# Designing a nanobody against Listeria DnaA

The target is the chromosomal replication initiator protein DnaA from Listeria, possibly a single domain of it: MQSIEAIWQEALQVVKKNMSKPSYDTWMKSTTAHSLEGNHFIISAPNNFVRDWLEKSYTQFIATILQEITGNTYDVQFIDGEQEEKFEYVTPKNI

The starting nanobody, numbered sequentially like the target rather than by an antibody scheme: DVQLQASGGGSVQAGGSLRLSCVASQNIDRFPVLGWYRQVPGSQRERVALIILDKLYYAGSVEGRFTISRDNAKNSIYLQMNNLKPEDSAVYYCRALNFNEYWGQGTQVTVSS

All structures and binding effects here are computed estimates that only experiments could confirm.

## V33T/Y57F/F99W

In the binder, V33 grazes target V14, Y57 hydrogen-bonds to target E10, and F99 rests against target Y58 and F61. What follows from V33T/Y57F/F99W?

Prediction: The variant scores far below the starting design and has no reliable pose. Phenylalanine cannot hydrogen-bond to E10, and tryptophan may crowd its site, but neither effect is isolated.

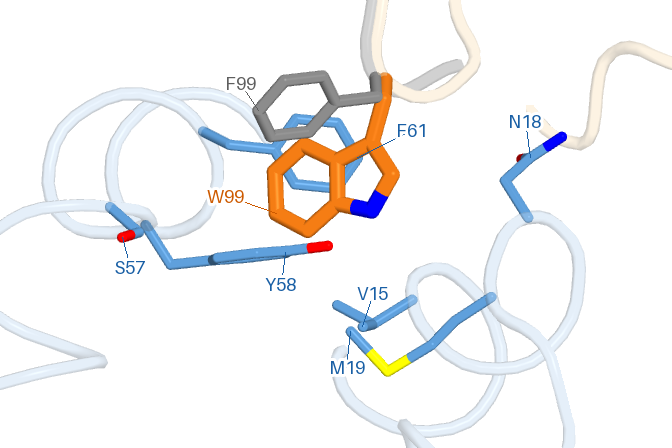
F99W overlaid on the earlier pose near target N18, S57, Y58 and F61, with the old side chain gray, the new one orange and target residues blue. These views use one predicted model apiece and draw its polar contacts as dashes; the text goes by what most predictions agree on, which may be fewer bonds.

## Y57K

Can lysine stand in for the CDR2 tyrosine that hydrogen-bonds to target E10?

Prediction: Y57K is neutral, so the starting design remains the running best. K57 hydrogen-bonds to the backbone of target I69, binder R47 gains a salt bridge with target E68, and binder L97 meets target T64. These gains may only offset the lost bond.

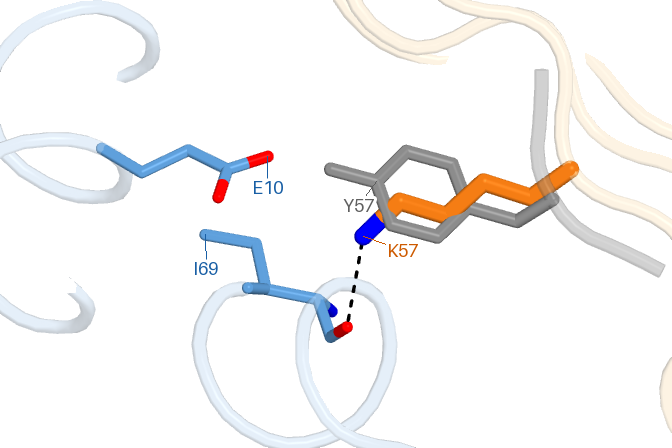
Y57K beside target E10 and I69.

## P32S/Y57F/N98R

Binder P32 in CDR1 lies against target V14 and K17, Y57 bonds to target E10, and N98 in CDR3 skims target N18 and F61. How does P32S/Y57F/N98R fare?

Prediction: The modelled interface deteriorates sharply, leaving no dependable pose. Y57F is shared with the first variant, but a loosened CDR1 or a bulky arginine could equally be responsible.

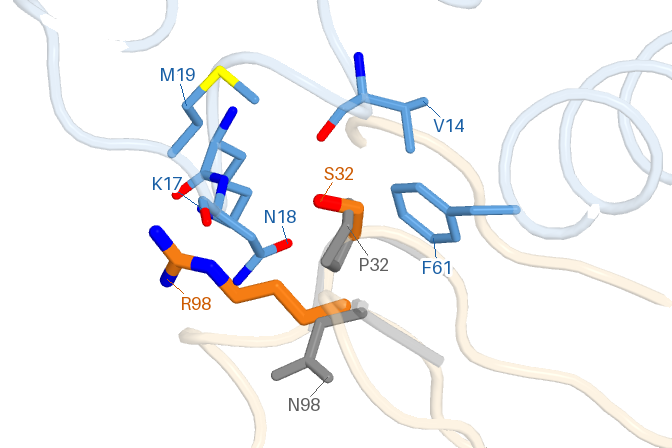
P32S and N98R overlaid on the earlier pose near target V14, K17, N18 and F61.

## V33I/F99Y

Binder V33 hardly reaches target V14, while F99 contacts target Y58 and F61. What if V33I/F99Y enlarges each a little?

Prediction: The modelled interface improves, and this becomes the running best. I33 nestles against target V14, I65 and E68. Y99 keeps the aromatic contacts and adds a hydrogen bond to the backbone of target S57. Fuller packing and the new hydroxyl are both plausible contributors.

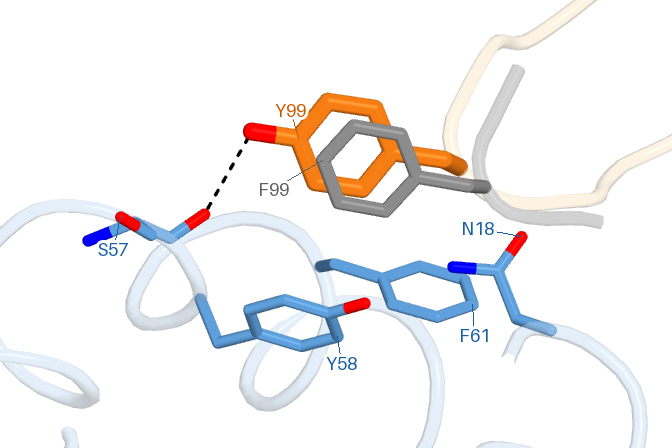
F99Y among target N18, S57, Y58 and F61.

## R30H/P32T/R95K

Binder R30 brushes target K17, P32 sits on target V14 and K17, and R95 in CDR3 forms a salt bridge with target E68. What does R30H/P32T/R95K do?

Prediction: It is a much poorer predicted binder. H30 has no stable contact, though T32 keeps the packing and K95 the salt bridge. Binder I52 loses contact with E68, and binder E101 comes close to that like-charged residue. Repulsion may contribute, but no single substitution can be blamed.

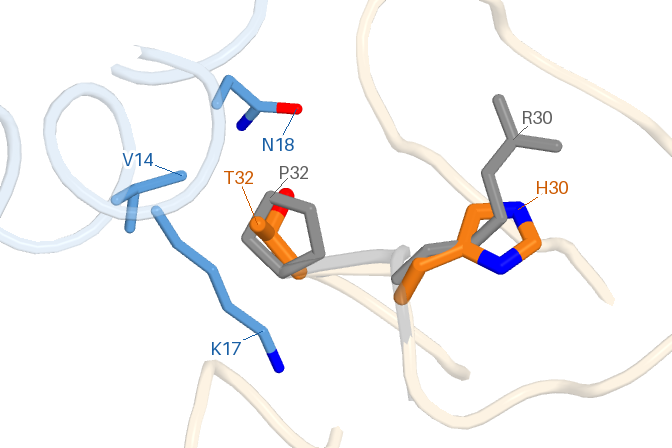
P32T and R30H near target V14, K17 and N18.

## Y57K with I33 and Y99

In the running best, binder Y57 only grazes target E10 and I69. Does Y57K behave differently here?

Prediction: The variant scores level with the running best and is set aside. K57 again bonds to the backbone of target I69, while binder R47 loses its bond to the backbone of target E68, perhaps an even trade.

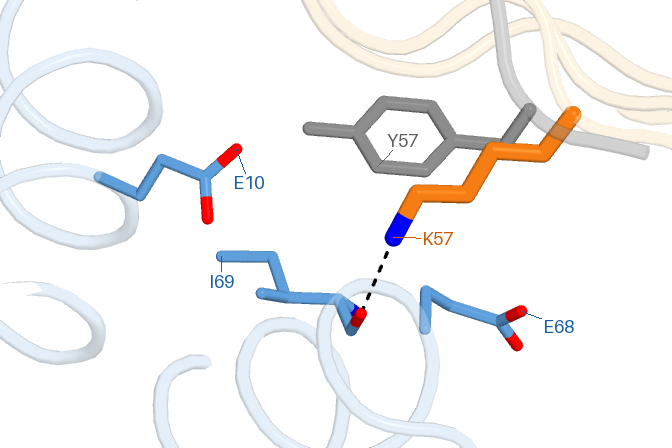
Y57K near target E10, E68 and I69.

## L97I

Binder L97 in CDR3 makes only glancing contact with target T64. Does swapping it for its isomer, L97I, matter?

Prediction: L97I is beneficial and joins the running best. I97 packs against both T64 and E68 of the target. Isoleucine branches closer to the backbone, which probably places the same bulk more snugly against this helix.

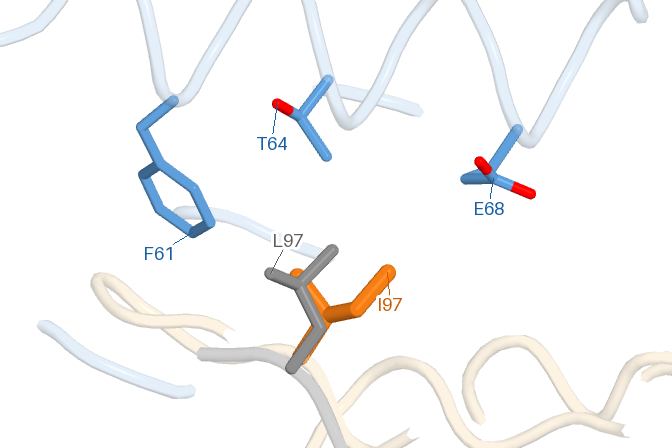
L97I beside target F61, T64 and E68.

## D29L/I97L/Y99F

The backbone of binder D29 hydrogen-bonds to target K17, I97 contacts target T64 and E68, and Y99 bonds to target S57 while touching Y58 and F61. Where does D29L/I97L/Y99F land?

Prediction: It is far inferior by the score. L29 scarcely reaches K17, L97 loses E68, and F99 loses the S57 bond. Reversing two substitutions from earlier gains likely costs something, although D29L may share the blame.

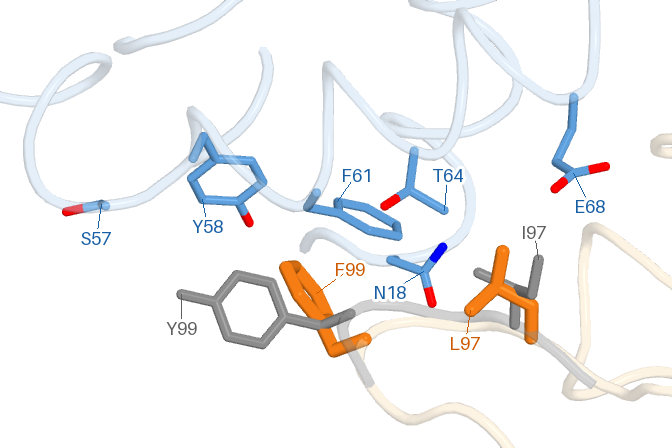
Y99F and I97L near target S57, Y58, F61, T64 and E68.

## P32Q/L50A

Binder P32 now touches target V14, K17 and N18, and L50 in CDR2 leans on target E68. What comes of P32Q/L50A?

Prediction: The pair is deleterious. Q32 retains V14 and K17 and hydrogen-bonds to N18, and binder K55 gains a salt bridge with target E10. However, A50 hardly reaches E68, and binder D29 loses its bond to K17. The new polar contacts apparently cannot repay lost packing or proline's rigidity.

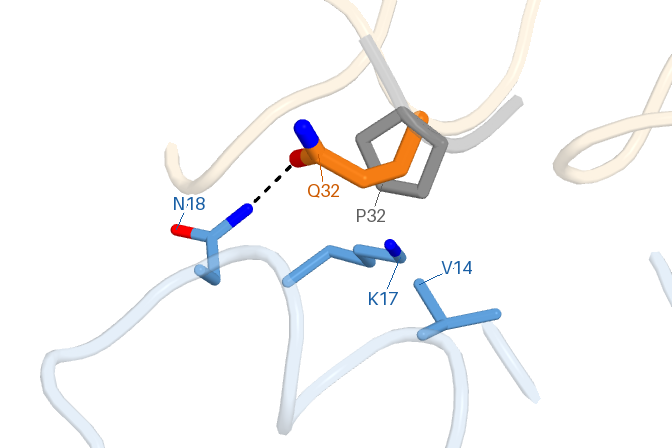
P32Q against target V14, K17 and N18.

## R95Y

Binder R95 pairs its positive charge with target E68. Can R95Y supply a workable alternative?

Prediction: The variant scores far below the running best, and its pose is uncertain. Tyrosine brings a rigid ring and no charge, so this lone substitution suggests that the salt bridge anchors the interface, though poor fit could also matter.

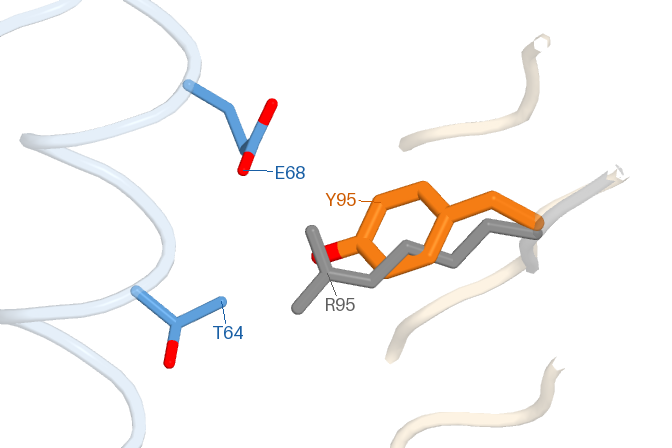
R95Y overlaid on the earlier pose near target T64 and E68.

## L50N

Binder L50 makes nonpolar contact with target E68. How does the polar substitution L50N compare?

Prediction: It is neutral and is not retained. N50 hydrogen-bonds to both the backbone and side chain of E68, while binder R47 stops packing there. Polar groups give up bonds to water on binding, which may cancel the gain.

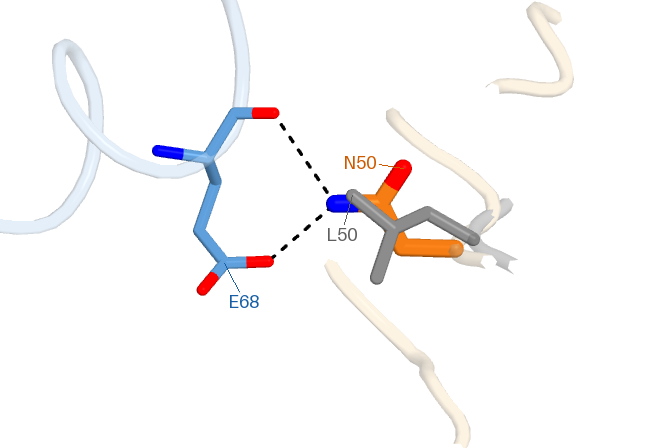
L50N beside target E68.

## E101S

Binder E101 in CDR3 just skirts target T64. What is the effect of removing its charge with E101S?

Prediction: The score is essentially unchanged, as is the running best. S101 makes no lasting target contact, consistent with a peripheral position.

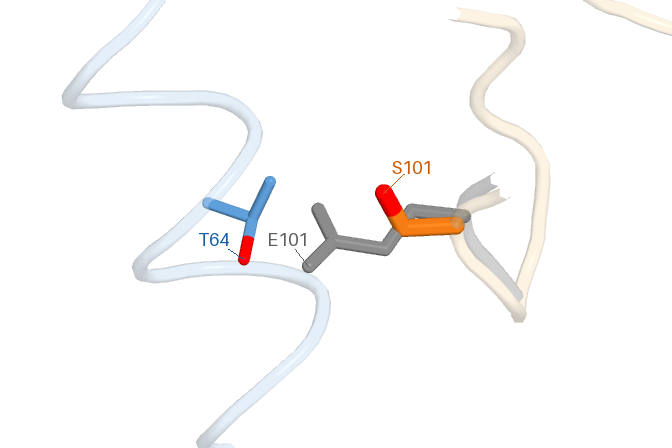
E101S near target T64.

## L50N/Y57K/E101S

Binder L50 rests on target E68, Y57 here hydrogen-bonds to target E10, and E101 grazes target T64. Each substitution in L50N/Y57K/E101S has been neutral alone, so what happens together?

Prediction: The combination is superior by the score and becomes the running best. N50 bonds to E68 as before, K57 now forms a salt bridge with E10 and lies against target I69, and S101 has no steady partner. The backbone of binder Y99 gains a bond to target N18, while binder D29 loses its K17 bond and binder R47 its E68 packing. Small effects may add up, including a less negative binder facing an acidic surface.

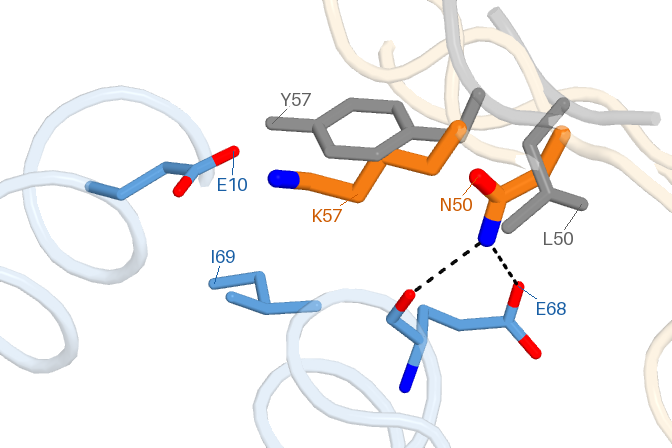
Y57K and L50N near target E10, E68 and I69.

## K57H

Binder K57 pairs with target E10 and contacts target I69. How does K57H score?

Prediction: About the same, so lysine stays. H57 hydrogen-bonds to E10, suggesting that a polar partner suffices without a full positive charge.

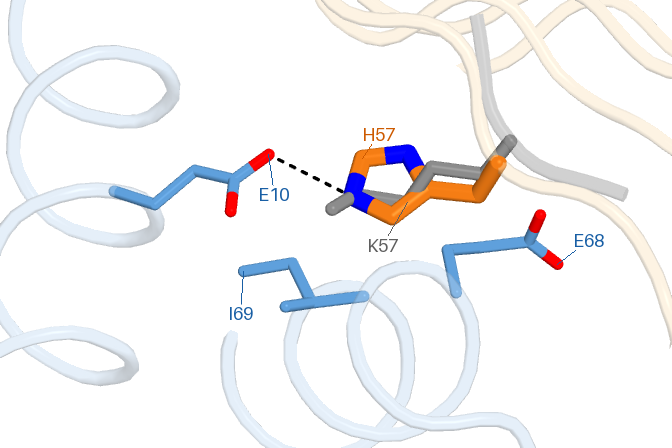
K57H near target E10, E68 and I69.

## D29S/I52M

Binder D29 now only brushes target K17, and I52 in CDR2 covers target E68 and I69. What does D29S/I52M change?

Prediction: The modelled interface deteriorates. S29 has no consistent contact, while M52 keeps both partners and also reaches target V14. The contacts do not explain the decline, though methionine's flexibility might carry a cost.

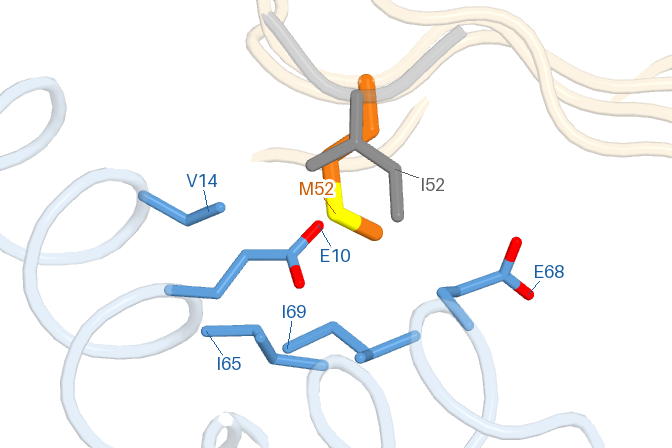
I52M among target V14, I65, E68 and I69.

## D29Y/K55N

Binder D29 and K55 make only marginal contact with target K17 and E10, respectively. What should we expect of D29Y/K55N?

Prediction: The pair is neutral and is not carried forward. Y29 bonds to K17 through its backbone, which needs no particular side chain, and N55 still only grazes E10. Both positions appear peripheral.

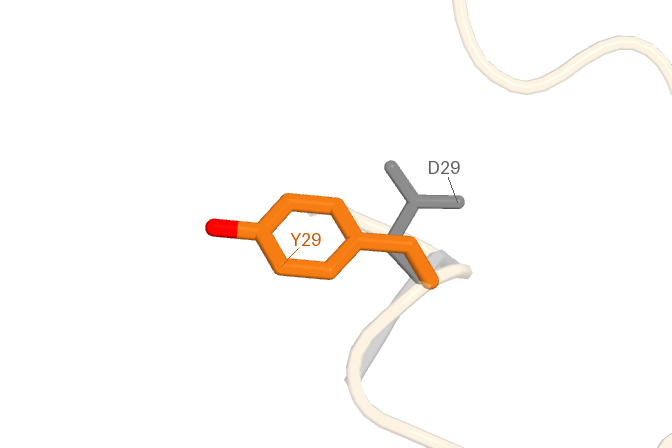
D29Y, with no target residue close enough to be drawn.

## I52K/N98Y

Binder I52 lies on target E68 and I69, while N98 skims target N18 and F61. How does the interface take I52K/N98Y?

Prediction: This is a far poorer predicted binder, with no trustworthy pose. Lysine may put a charge where nonpolar packing is needed, despite the nearby glutamate, or tyrosine may be too large at 98.

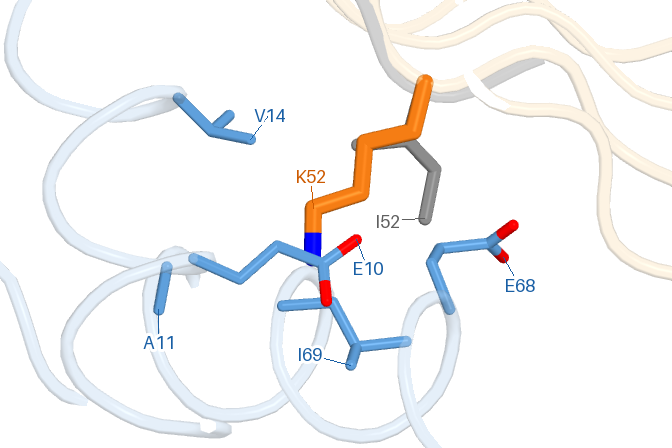
I52K overlaid on the earlier pose near target E10, V14, E68 and I69.

## L53A

Binder L53 in CDR2 spans target Q13, V14 and K17. What happens when L53A shortens it?

Prediction: The substitution is strongly deleterious. A53 keeps only a faint contact with K17, so leucine's nonpolar coverage of this helix appears to be a major support.

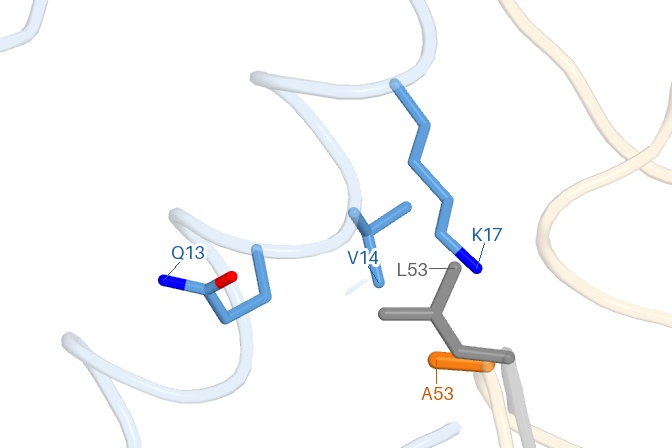
L53A beside target Q13, V14 and K17.

## What this target wants from a binder

The overall best carries V33I/L50N/Y57K/L97I/F99Y/E101S and scores far above the start, with a confidently predicted interface: DVQLQASGGGSVQAGGSLRLSCVASQNIDRFPILGWYRQVPGSQRERVANIILDKLKYAGSVEGRFTISRDNAKNSIYLQMNNLKPEDSAVYYCRAINYNSYWGQGTQVTVSS

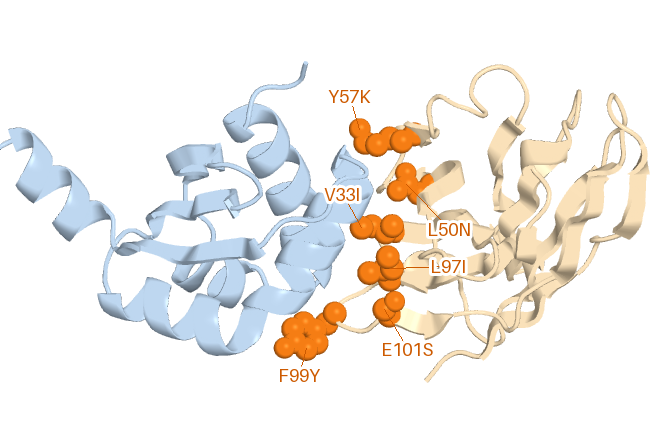
The final complex, with the target pale blue, the binder pale orange and the side chains that differ from the start as orange spheres.

The predictions favor surrounding target E68 with a salt bridge from binder R95 and hydrogen bonds from binder Y37, R47 and N50, although leucine also serves at 50. The untested framework residues Y37 and R47 are supported only by their contacts.

They also favor well-fitted nonpolar side chains on the binder: L53 over target Q13, V14 and K17, I97 on target T64 and E68, I33 between target V14 and I65, and I52 on target I69. Binder Y99 suits target Y58 and F61, with its hydroxyl reaching the backbone of target S57. Near target E10, binder position 57 accepts lysine, histidine or tyrosine, all hydrogen-bond donors, while binder positions 29, 55 and 101 tolerate some change.

The clearest things to avoid are shortening L53 and replacing R95 with tyrosine. Replacing P32 or I52, enlarging N98 and placing phenylalanine at 57 occur only in lower-scoring variants, but always with other substitutions, so those cautions are less certain.